Reviewing a minibinder against a Chloroflexota oxidoreductase

Target, a deazaflavin-dependent oxidoreductase of the nitroreductase family: MWYNPIIALILRSPLHGMLSSGIMVVTYIGRKSGRTISVPVSYVRDDEDGNVLWTTSLRKRTWWRNLRGEALVTLRLRGKNRPARAEALEDEDEVADALYYYLTLTPSFAKHFDVALDEEGEPVEEDLVRAAQKRVVVRFNLQ

Starting binder, 64 residues: SSKKEELQEIEDEMVERFYKAMDALFKFMQDNGISDEKAVRIRFMAADFMEEMIEKINELLDEQ

Folding the sequences together gives this model.
Amino acid sequence: MWYNPIIALILRSPLHGMLSSGIMVVTYIGRKSGRTISVPVSYVRDDEDGNVLWTTSLRKRTWWRNLRGEALVTLRLRGKNRPARAEALEDEDEVADALYYYLTLTPSFAKHFDVALDEEGEPVEEDLVRAAQKRVVVRFNLQ
Amino acid sequence: SSKKEELQEIEDEMVERFYKAMDALFKFMQDNGISDEKAVRIRFMAADFMEEMIEKINELLDEQ
Repeated sequence: MWYNPIIALILRSPLHGMLSSGIMVVTYIGRKSGRTISVPVSYVRDDEDGNVLWTTSLRKRTWWRNLRGEALVTLRLRGKNRPARAEALEDEDEVADALYYYLTLTPSFAKHFDVALDEEGEPVEEDLVRAAQKRVVVRFNLQ
Repeated sequence: SSKKEELQEIEDEMVERFYKAMDALFKFMQDNGISDEKAVRIRFMAADFMEEMIEKINELLDEQ
């Protein structure tokens, strides 16, 4: 079986991180106004399911509230428009669990959320609890 | 209404121009070896700024 040096180079480079994360545009229908609204968000692609994308928002923001109980959205993702289902996670315990997973995907993002990493490189639980009080997590499933 | 449609088109154009500008910035950072930590900080800052601006515009336009 062949070892592919080009693939190995990609997996060991900063380019791998760029393929797993970025900025996308979420287009949704505002539940109060009925208007189509687009917002740019930072996302991370799930390692285990390539159809799943993760993003966060501050709790005080209102856009994610339009995604309670699941909503259909359009994602502008790497230059292409993709239909997706979006679900906002707002319960503090659920958010803390989701942020833990999110930061195991992208440990370099931890400082932005004021979450320290321990000696093992794991997000510190006390910091995750604090972050979950300020933030929500939105999960997208590409259709 | 055409007014509602016109606002949506303006907002869509704003977001599209932001997205294109961010692509150019990220390409610059990549080409010039800017660290992942700095690129992440810039990404979140830019997205948060645009998110807040869109939210405030919609709040003002929806005020009674």

The binder lays two helices across the target's strands. Helix 1 covers target I23, V25 and P40 and forms salt bridges with R35 and R76. Helix 2 runs from target F109 and H112, past S42, to R61, T62 and W63. Every structure here, and every gain, loss or tie, is computed rather than measured.

In round 1, the predicted effect of K4R, L7A and E55R on binding is a reduction. Binder K4 and L7 lie by target R35, and E55 hydrogen-bonds to target T62 while resting against R61. The variant has no reliable pose, but an arginine beside target R61 could plausibly be repelled.

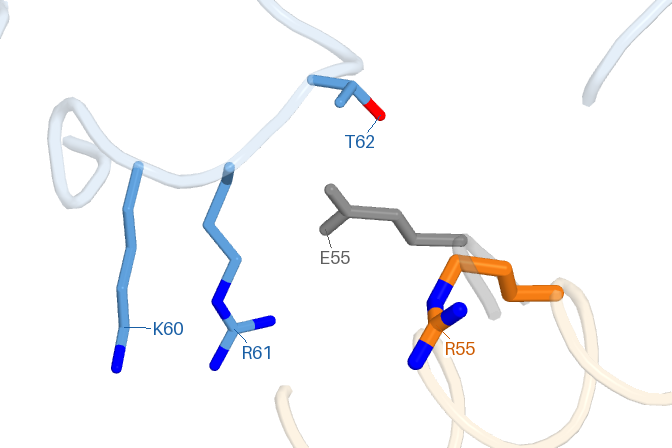
E55R beside target K60, R61 and T62, with the old side chain gray, the new one orange and the target's residues blue. In every panel, a dashed line is a polar contact in that particular model; the text goes by what most predictions agree on, which may be fewer bonds.

With K4E, F44S and E59S in round 2, predicted affinity falls. Binder F44 sits against target S42, F109, H112 and F113, and serine would leave that largely aromatic patch uncovered. The edits near target R35 and T62 may also contribute, and no convincing complex emerges to separate them.

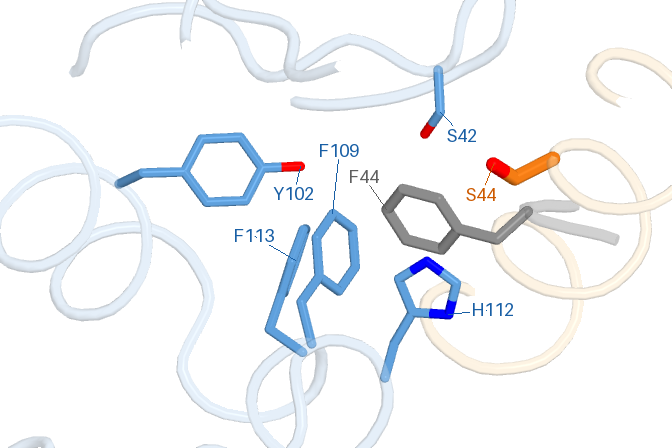
F44S overlaid on the earlier pose, near target F109, H112 and F113.

Modelled binding with E16D, E51D and N58I, round 3, worsens. The original residues bond to target R76, to S57 and W63, and to R35, respectively. The new pose is uncertain, but the shorter acids may fall short of their partners, and isoleucine's side chain cannot hydrogen-bond.

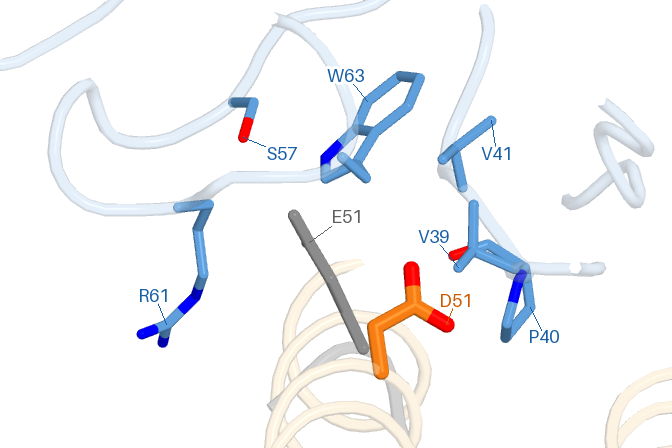
E51D overlaid on the earlier pose, near target S57, R61 and W63.

With F26I, F44P and E55A in round 4, the binder's predicted hold loosens, and its placement is unresolved. The edits shrink the side chain on target I23, replace the ring on F109 and remove the carboxylate that bonds to T62. Proline could also disrupt helix 2.

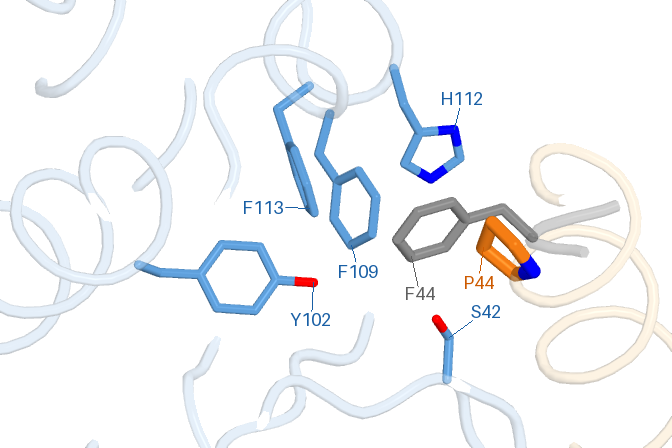
F44P overlaid on the earlier pose, near target S42, F109 and H112.

Following F18K alone in round 5, the target is expected to be bound worse than by the best design so far. Binder F18 rests on target P40. Lysine yields no dependable pose, perhaps because it brings charge onto a nonpolar surface.

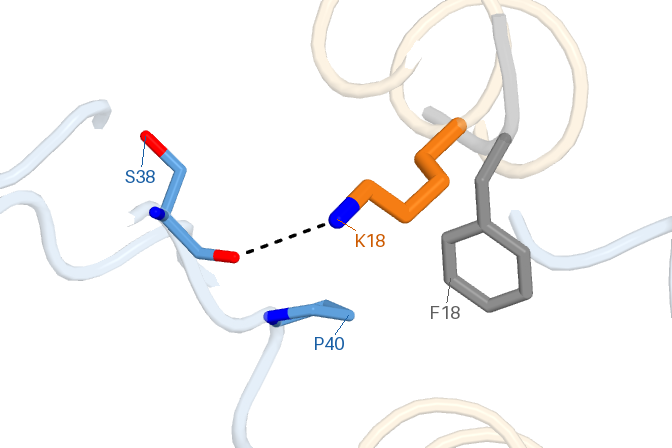
F18K beside target S38 and P40.

Round 6, with L7A, F18N and A47I, is a predicted non-event for binding. Binder A7 leaves target R35, N18 touches V25 instead of P40, and I47 fills space against I23, V41 and S42. Binder E51 loses its bond to target S57. The ring at 18 is dispensable in this combination, possibly because added packing compensates.

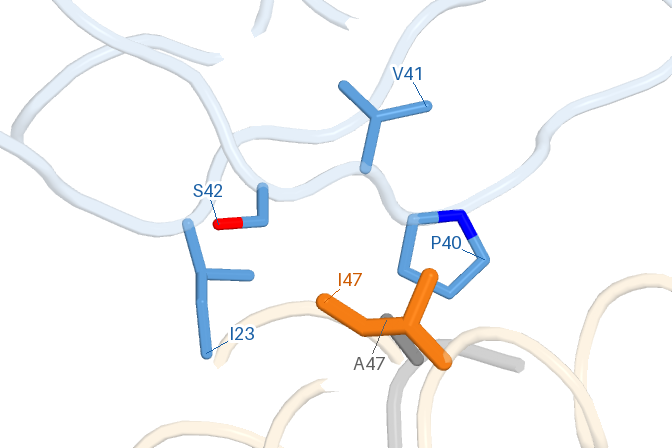
A47I among target I23, P40, V41 and S42.

In round 7, the computed effect of L7I, E16D and M22R is a reduction in binding. Binder L7 only grazes target R35, but the other edits shorten the acid paired with R76 and put a charge where methionine covers I23. Either could hurt, though no trustworthy pose shows how.

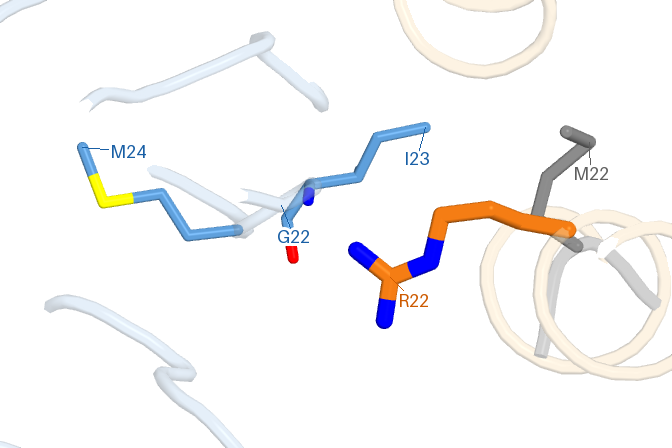
M22R overlaid on the earlier pose, near target G22, I23 and M24.

With Q8N in round 8, predicted affinity stays about where it was. Binder Q8 brushes target R35 and T36, whereas N8 hydrogen-bonds to R35. Contacts lost from binder R43 and E51 may offset that bond, and the edit is not kept.

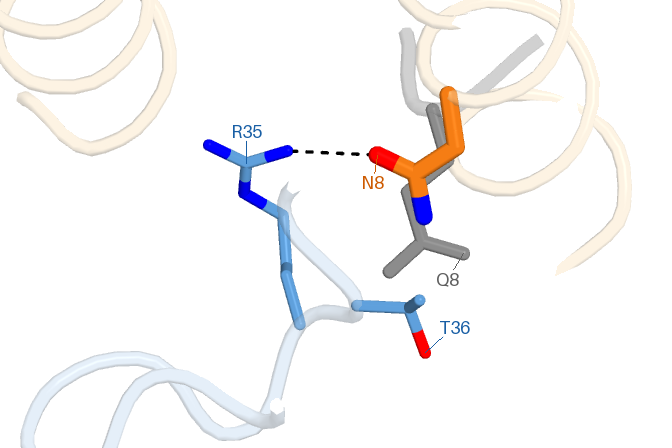
Q8N beside target R35 and T36.

Modelled binding with L7T, Q8M and N58A, round 9, worsens. All three positions face target R35, and neither methionine nor alanine can replace the hydrogen bond from binder N58's side chain. With the pose in doubt, that explanation is tentative. The starting binder remains the best design so far.

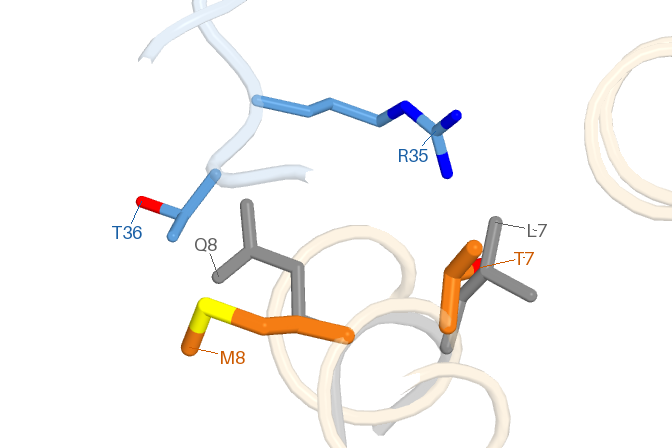
Q8M and L7T beside target R35 and T36.

With E51Q in round 10, the predicted hold tightens greatly. Binder E51 bonds to target S57 and W63, while Q51 keeps the W63 bond and adds one to the backbone of P40. An amide has glutamate's reach but can donate to a backbone carbonyl, and probably costs less to bury. The gain comes despite binder E52 losing its salt bridge to target R61, and E51Q is carried forward.

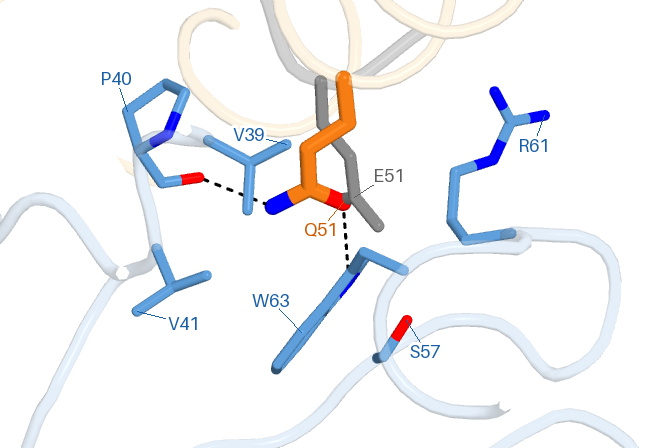
E51Q among target P40, S57, R61 and W63.

Following F44L, E55D and L61I in round 11, the target is expected to be bound better than by the best design so far. Binder L44 keeps F44's contacts with target F109 and H112 but gives up the others. Binder D55 retains the bonds to target T62 without the R61 salt bridge, and I61 stays on R35. Elsewhere, binder Q8 gains bonds to target R35 and T36. No edit can be credited alone, and all three are kept.

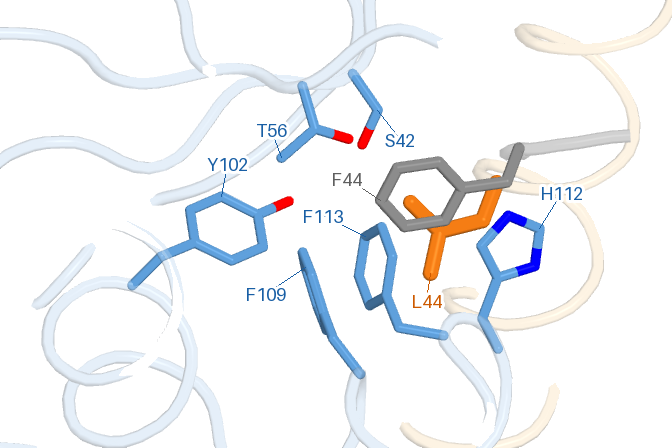
F44L near target S42, F109, H112 and F113.

K3L, in round 12, makes no real difference to predicted binding. Neither side chain makes lasting contact with the target, which likely explains the tie. K3 stays.

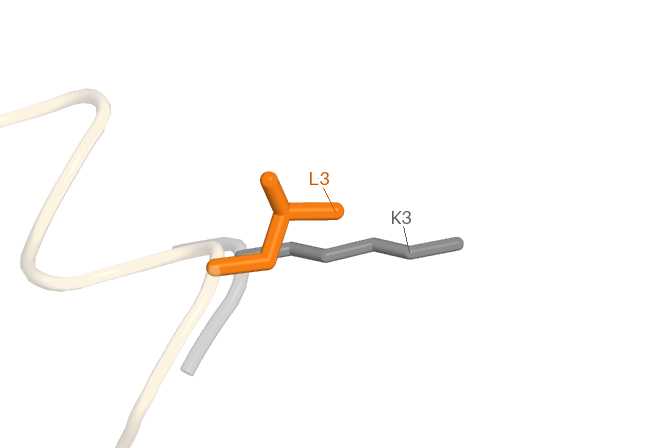
K3L, with no target residue close enough to draw.

In round 13, the computed effect of A47S is neutral. Alanine skims target I23, P40 and S42, and serine just as lightly skims I23, V41 and S42. The hydroxyl finds no steady partner, and the edit is set aside.

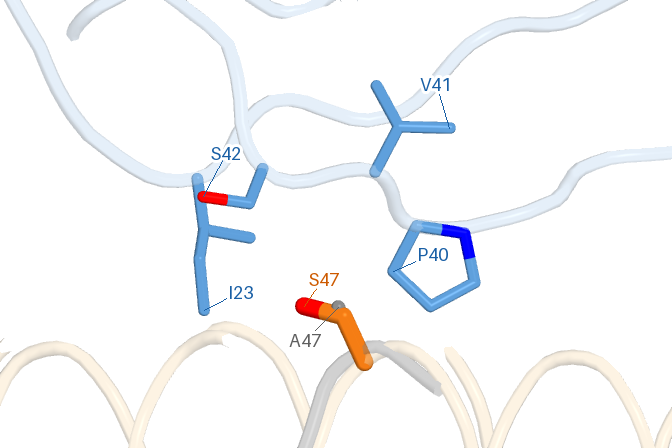
A47S near target I23, P40, V41 and S42.

With V15Q in round 14, predicted affinity falls. Valine nestles against target V25, S38 and P40, whereas glutamine keeps only S38, bonding to its backbone. Binder E16's salt bridge to target R76 and F18's contact with P40 also go. The new bond apparently cannot repay the lost packing.

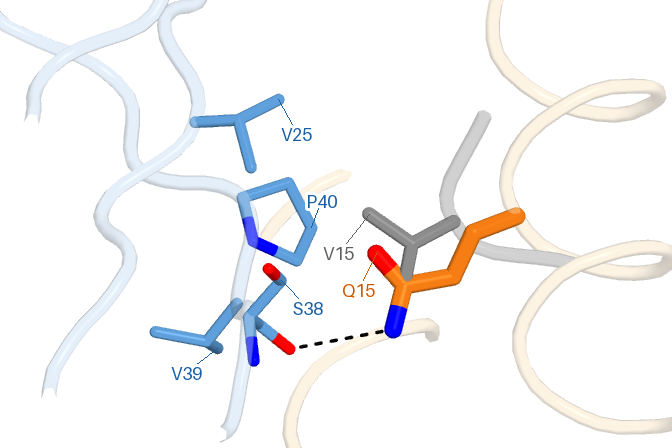
V15Q among target V25, S38 and P40.

Modelled binding with R43Q, A47S and I54M, round 15, improves. Binder Q43 trades arginine's bond to target S21 for one to the backbone of G22. Binder S47 now bonds to the backbone of target S42, and M54 covers V39 and P40 as isoleucine did. Binder Q51 loses its bond to target P40. Since A47S alone is neutral, any benefit from it seems to depend on the accompanying edits. All three are carried forward.

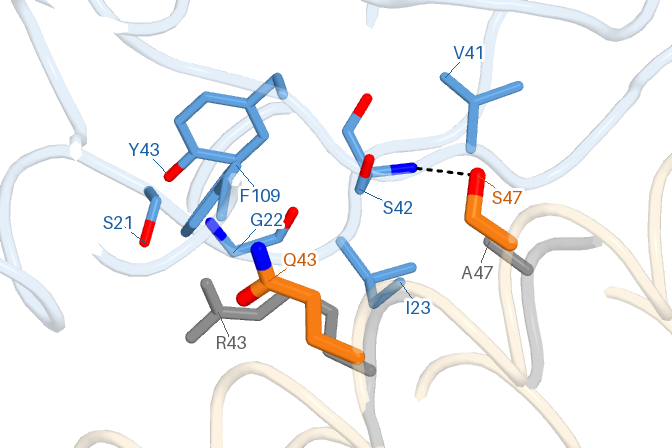
R43Q and A47S near target G22, I23, V41 and S42.

With Q8N, D36P and N58S in round 16, the predicted hold loosens sharply. Binder N8 loses glutamine's bonds to target R35 and T36, and S58 loses asparagine's bond to R35. Binder P36 adds target L15 to the existing M18 contact, but Q43's bond to target G22 disappears. Q8N is harmless on an earlier design, so the damage may come from the other edits or the combination.

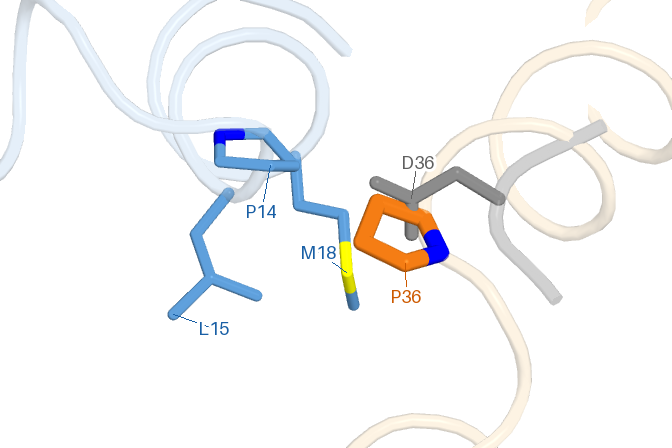
D36P beside target P14, L15 and M18.

The best design overall comes from round 15. It carries R43Q, F44L, A47S, E51Q, I54M, E55D and L61I, and is predicted, with a confident interface, to bind far better than the start.

Final binder: SSKKEELQEIEDEMVERFYKAMDALFKFMQDNGISDEKAVRIQLMASDFMQEMMDKINELIDEQ

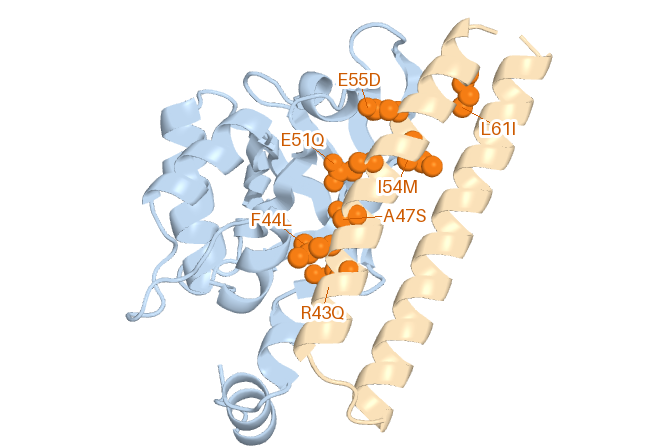
The final complex, with the target pale blue, the binder pale orange and the side chains that differ from the start as orange spheres.

The predictions favor a nonpolar core with neutral hydrogen-bonding groups beside it. The clearest preference is glutamine at binder 51, against target S57 and W63. Binder V15, F18, Y19, M22, M50 and M54 cover the strand surface around target I23, V25 and P40, and binder 44 appears to need a sizeable hydrophobe on F109 and H112, with leucine sufficient. Binder Q43 and S47 reach the target backbone, though their support comes only from a combined round.

At the rim, the predictions favor keeping acids at binder 16, 55 and 62, facing target R76, R61 with T62, and R35, along with the amides Q8 and N58 near R35. They argue against glutamine at binder 15 and lysine at 18. Less certainly, since these edits come in groups, they disfavor arginine at 22 or 55, serine or proline at 44, aspartate at 16 or 51, and replacing N58.